# Side-chain replacements in a minibinder against TsaE

The site on TsaE, a tRNA threonylcarbamoyladenosine biosynthesis protein from Gammaproteobacteria, posed a problem of mixed chemistry. Aromatic and aliphatic side chains lay among charged, mostly acidic ones, so a binder had to cover nonpolar surface without leaving polar groups buried and unpaired.

Target sequence: MTQFVTLLEDEAATVALGKQMAGAMTPPLTVYLNGDLGAGKTTFSRGVIQHLGHQGAVKSPTYALVESYEIKGIDVFHFDLYRVADPEELEFMGIRDYFTPNSICLVEWPENGCGLIAEADLQIYISYKGEQRQISIEATTELGQKLVSKLK

Starting 90-residue minibinder: TKKVESREQAMERLDELLEDIDKNLKEGYKWFKEAVKDAKEKLKKALKEGDEEEIENNLRQLKYAGMNFIIVVYMNYLDIEYFIEQVKAL

Predicted structure:
Amino acid sequence: MTQFVTLLEDEAATVALGKQMAGAMTPPLTVYLNGDLGAGKTTFSRGVIQHLGHQGAVKSPTYALVESYEIKGIDVFHFDLYRVADPEELEFMGIRDYFTPNSICLVEWPENGCGLIAEADLQIYISYKGEQRQISIEATTELGQKLVSKLK
Amino acid sequence: TKKVESREQAMERLDELLEDIDKNLKEGYKWFKEAVKDAKEKLKKALKEGDEEEIENNLRQLKYAGMNFIIVVYMNYLDIEYFIEQVKAL
Repeated sequence: MTQFVTLLEDEAATVALGKQMAGAMTPPLTVYLNGDLGAGKTTFSRGVIQHLGHQGAVKSPTYALVESYEIKGIDVFHFDLYRVADPEELEFMGIRDYFTPNSICLVEWPENGCGLIAEADLQIYISYKGEQRQISIEATTELGQKLVSKLK
Repeated sequence: TKKVESREQAMERLDELLEDIDKNLKEGYKWFKEAVKDAKEKLKKALKEGDEEEIENNLRQLKYAGMNFIIVVYMNYLDIEYFIEQVKAL
């Protein structure tokens, strides 16, 4: 199975799907989160980070560009590349050092890091469907395929 | 980032920018200190116990804490560059 599509009735459903996916996540893993502002990318990521075991606030990385979480020896990096105007800035900052065999990377606005961030294992698209959301989860690697197959 | 459309507006926008930078750097530094404190405590324990995996893990956390803070500083510097470009275009 290479794709999973479902409707999310509210914010709680978005968090719950994030938690469900996190149960199967192991490093290395790169997840691209696509969707308009307010669509639920950070809400989904909070579900993932919380289920992996983070206790405490999950902050939006919009201003800091990256928020880091260490959970049971695994590095979880949550990126928001919205403010990145020039991809060369990411290279100067050493962004490649975050994509390691020990990391799970959740990347919002991944198009602003094209060519500098690791290729995705999962491409997630969250879009508005009236007052609900539609989420599409596309696997782009064998690791991603294993994760998507567990959603049924 | 807010546009500067006049020289009078420029000073107001600079004040707003400096307030944002102050807030962002204070928040970033707070997160940096918390990350370093946590890594330092765990590193002390790992060194005492000879736990090589935990030593390596917490050395990485110190590296990431530094890298994350540098990014916050740099992103705020870019906001200054944008302001400068806006004023020069007037």

All structures were computed, and each effect on binding was judged from a prediction model's assessment of the interface, not measured.

In the starting model, binder helix 2 supplied most of the contacts, while E27 and W31 of helix 1 met target K59. Each step made one replacement in the parent sequence, meaning the best design up to that point.

1. R60→N, in helix 2, was expected to reduce affinity greatly. Binder R60 had formed a salt bridge with target D75, and the variant could not be placed on the target with confidence. Asparagine, shorter and neutral, probably could not stand in for that charge pair. R60 was kept.

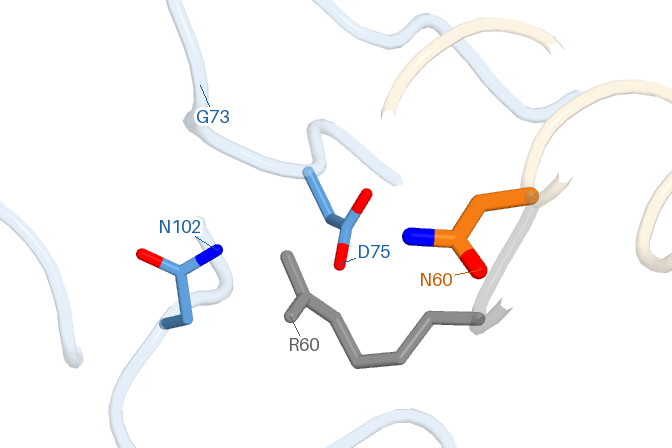
R60→N beside target G73, D75 and N102, with the old side chain in gray, the new one in orange and target residues in blue. Dashes in these pictures mark polar contacts in a single prediction; the text follows the consensus of the predictions, so the two can differ.

2. The helix 2 replacement I70→F was expected to enhance affinity. Isoleucine had made no consistent contact, whereas phenylalanine rested against target F92, suggesting that the larger ring reached nonpolar surface previously left uncovered. Although the salt bridge from binder E27 to target K59 was lost, the variant became the parent sequence.

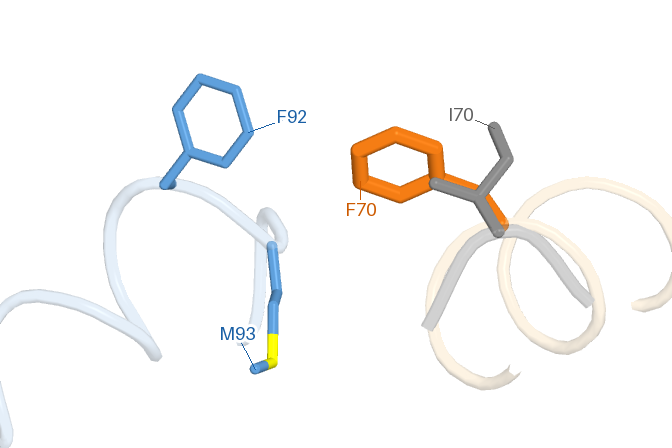
I70→F with target F92 and M93.

3. With N24→V, in helix 1, a large reduction in affinity was expected. Binder N24 had only grazed target Y63, yet no reliable binding mode emerged without it. So faint a contact did not explain the result, though valine's modest helix propensity may have contributed. The replacement was dropped.

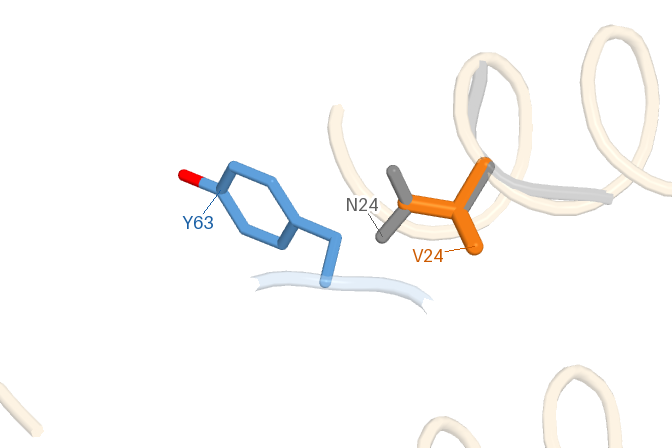
N24→V near target Y63, with the variant laid onto the earlier design's pose.

4. D79→I, in helix 2, was expected to reduce affinity sharply. The binder's aspartate had paired with target R83, and with isoleucine the arrangement of the complex became uncertain. A hydrocarbon side chain presumably left that arginine without a partner. D79 stayed.

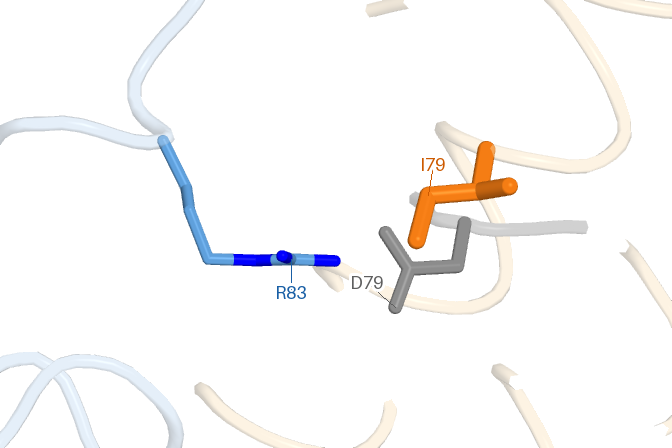
D79→I with target R83.

5. At the same position, D79→N was also expected to reduce affinity greatly. The salt bridge to target R83 gave way to a model with no dependable placement. Because asparagine retains roughly the size and shape of aspartate, the result pointed to the negative charge as the important feature. The parent sequence was unchanged.

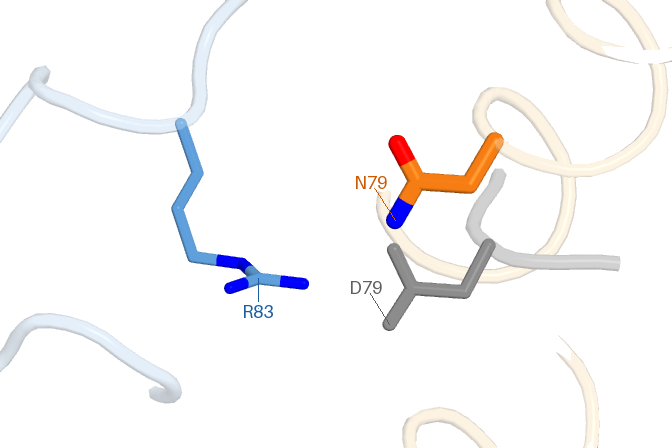
D79→N with target R83.

6. Y64→N, in helix 2, brought a large expected reduction in affinity. The binder's tyrosine had lain against target D75, F77 and Y98, while the variant found no convincing fit. A small amide probably could not cover this largely aromatic patch, and Y64 was retained.

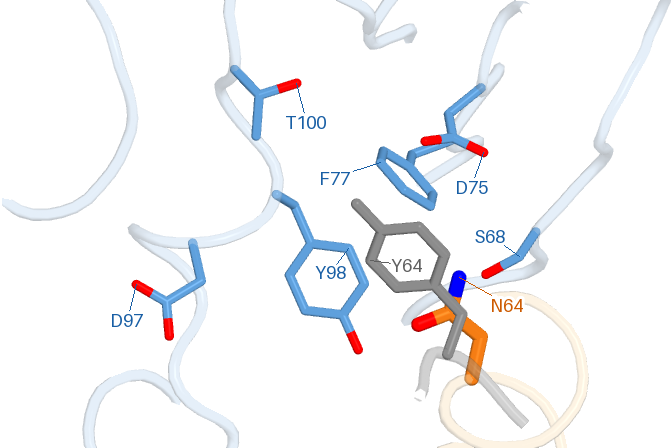
Y64→N among target S68, D75, F77, D97, Y98 and T100.

7. One helical turn along, M67→N was expected to reduce affinity severely. Methionine had nestled against target D97 and Y98, and with asparagine the binder's position was in doubt. The shorter, polar side chain likely gave up nonpolar packing, and it was not adopted.

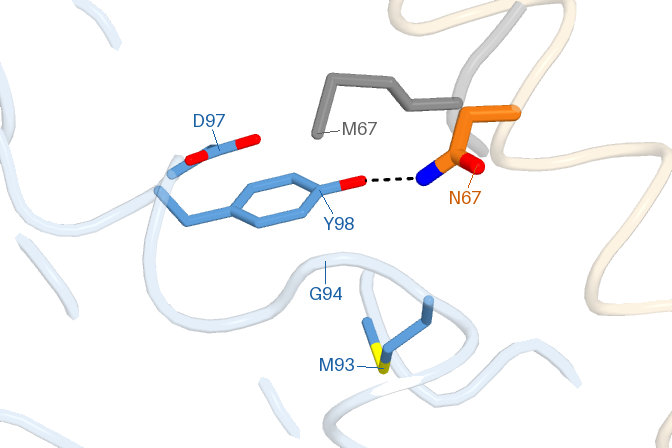
M67→N with target M93, G94, D97 and Y98.

8. M67→F was likewise expected to reduce affinity greatly. No trustworthy complex was modelled once the methionine beside target D97 and Y98 became a ring. Together with step 7, this suggested that hydrophobicity alone was insufficient and that the space suited a slender, flexible chain. M67 remained.

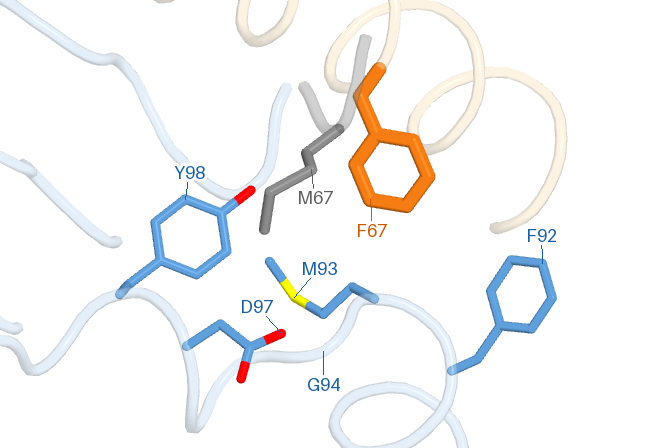
M67→F with target F92, M93, G94, D97 and Y98.

9. For D79→S, affinity was expected to be much reduced. Serine held no lasting contact with the target, where aspartate had bridged to target R83. All three replacements at this position removed the carboxylate, the simplest explanation for their shared outcome. Aspartate was again kept.

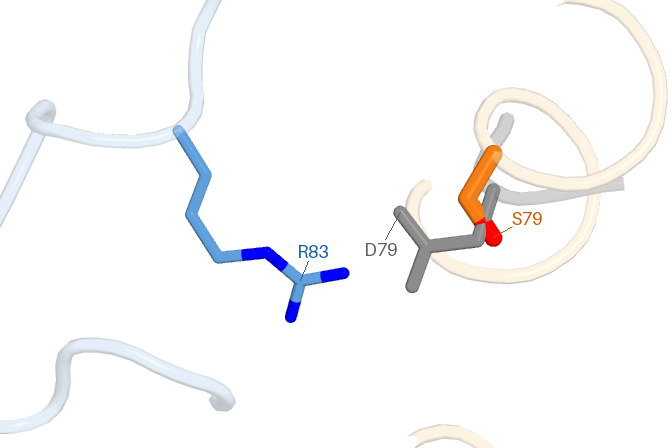
D79→S with target R83.

10. N76→A, in helix 2, was expected to enhance affinity. Neither residue touched the target consistently, but contacts appeared elsewhere: binder N24 settled against target Y63, binder W31 against target E67, and binder Y74 hydrogen-bonded to target E89. Alanine favors helices more than asparagine does, so the benefit may have come indirectly from a better-seated helix. A76 entered the parent sequence.

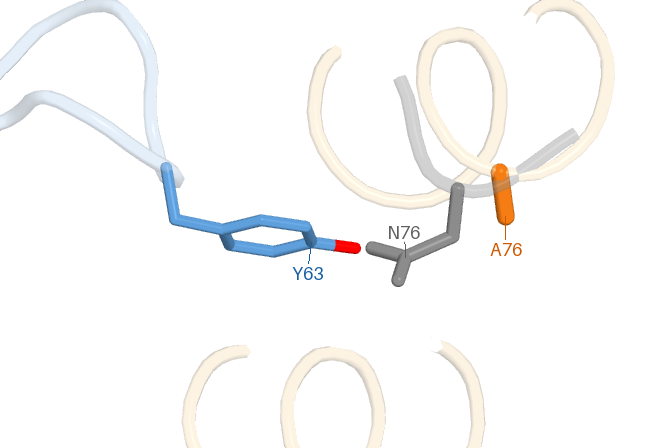
N76→A with target Y63.

11. R60→G was expected to reduce affinity steeply. By then binder R60 both paired with target D75 and hydrogen-bonded to the backbone of target G73, and the glycine variant lacked a credible docking geometry. As in step 1, losing the long, positive side chain was the likely cause, and glycine may also have loosened the helix. The variant was set aside.

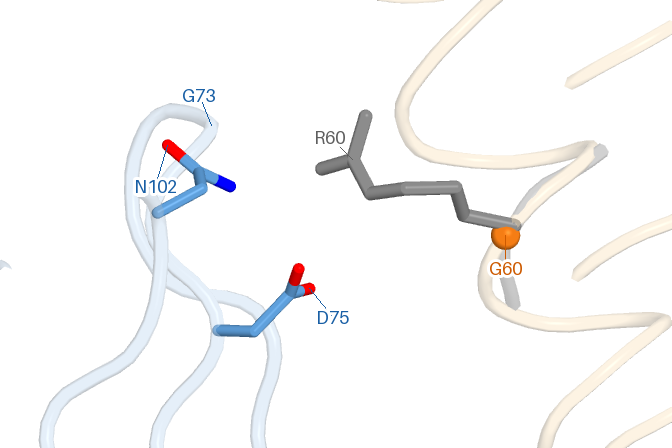
R60→G near target G73, D75 and N102, with the variant laid onto the earlier design's pose.

12. A large reduction in affinity was expected from M75→R, in helix 2. Methionine had fitted against target L65, R83 and M93, whereas arginine left the complex poorly defined. A positive charge was plausibly unwelcome beside two nonpolar residues and another arginine. M75 was retained.

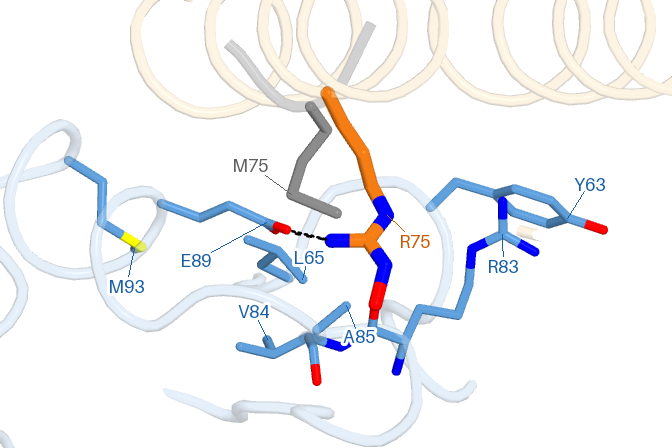
M75→R among target Y63, L65, R83, V84, A85, E89 and M93.

13. I84→V, late in helix 2, was expected to leave affinity about the same. Neither side chain engaged the target, so trimming one carbon probably mattered little to the interface. The parent sequence kept I84.

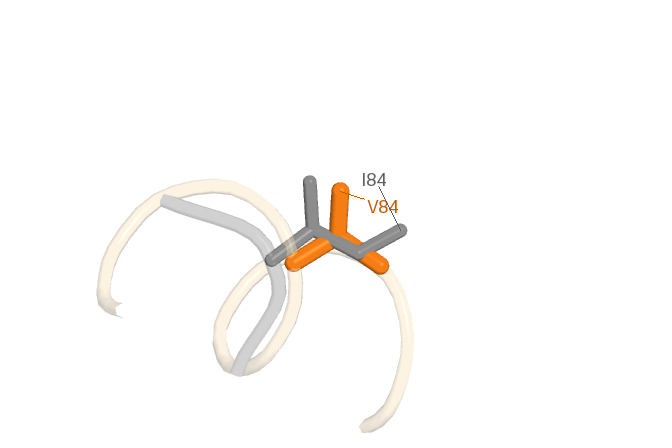
I84→V, with no target residue close enough to be drawn.

14. N68→L, in helix 2, was expected to reduce affinity greatly. The binder's amide had hydrogen-bonded to target S68 and Y98, and the leucine variant could not be positioned reliably. Leucine is similar in size but its side chain cannot form such bonds, so it probably left both hydroxyl groups unpaired. N68 stayed.

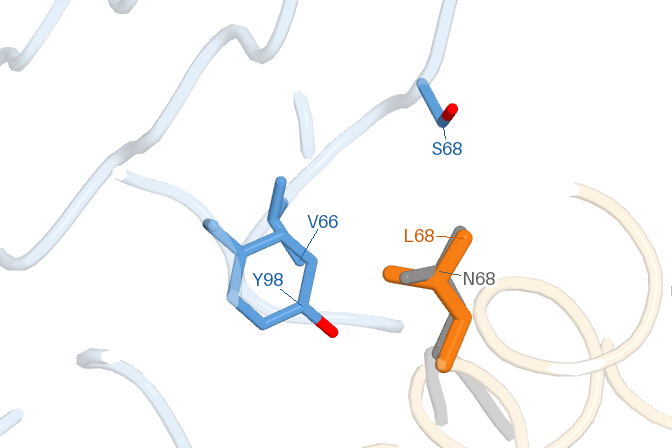
N68→L with target V66, S68 and Y98.

15. In helix 1, W31→K was expected to enhance affinity. Tryptophan had leaned on target E67, and lysine formed a salt bridge with it, apparently a better match for a carboxylate. Elsewhere, binder F70 gained contact with target M93, while binder Y74 lost its hydrogen bond to target E89. K31 was carried forward.

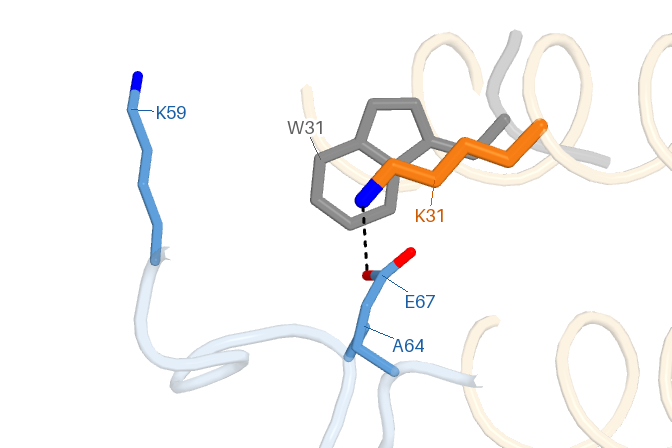
W31→K with target K59, A64 and E67.

16. Y64→F left the expected affinity essentially unchanged. Phenylalanine preserved the packing against target F77 and Y98 but not the contact with target D75. Set beside step 6, this implied that the ring mattered more than its hydroxyl. The parent sequence retained Y64.

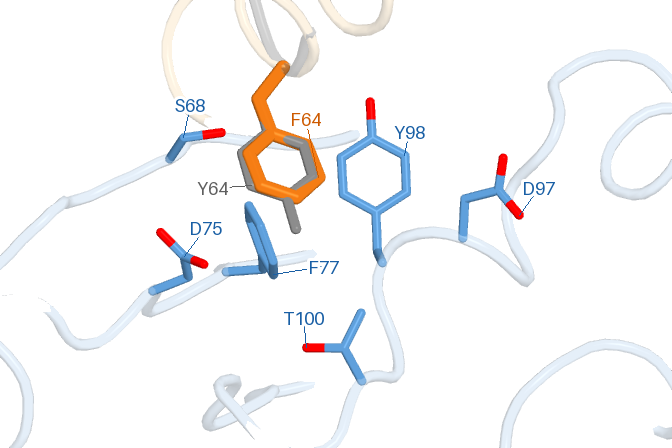
Y64→F among target S68, D75, F77, D97, Y98 and T100.

The best design, reached at step 15, carried W31→K/I70→F/N76→A, a combination expected to enhance affinity greatly over the start.

Final sequence: TKKVESREQAMERLDELLEDIDKNLKEGYKKFKEAVKDAKEKLKKALKEGDEEEIENNLRQLKYAGMNFFIVVYMAYLDIEYFIEQVKAL

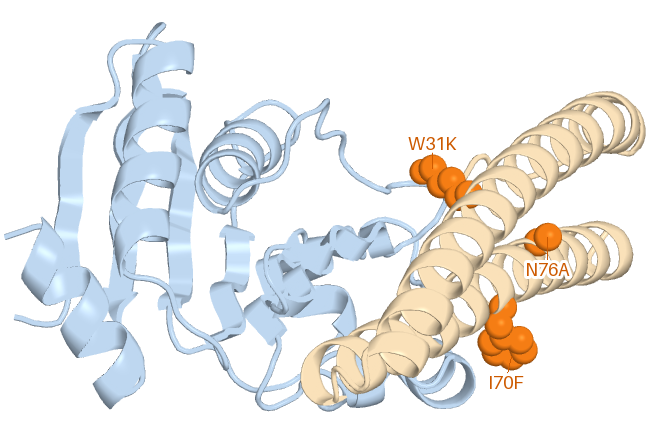
The whole final complex, with the target in pale blue, the binder in pale orange and the side chains changed by W31→K/I70→F/N76→A as orange spheres.

Overall, the predictions favored a helix with a nonpolar face and well-placed polar partners. On that face, they preferred an aromatic ring at binder position 64 against target F77 and Y98, methionine at 67 against target D97 and Y98, phenylalanine at 70 near target F92 and M93, and methionine at 75 against target L65, R83 and M93. Binder I71, V72, Y74 and L78 added packing, and N57, Q61 and K63 added polar contacts, but none of these was varied.

The favored polar partners were binder K31 for target E67, binder R60 for target D75, binder D79 for target R83, and the amide of binder N68 for target S68 and Y98. Alanine was preferred to asparagine at binder position 76, and asparagine to valine at 24, for less certain reasons. The predictions argued against removing the binder's charges at 60 or 79, putting a small polar residue at 64 or 67, and introducing a ring at 67, a nonpolar side chain at 68 or a positive charge at 75.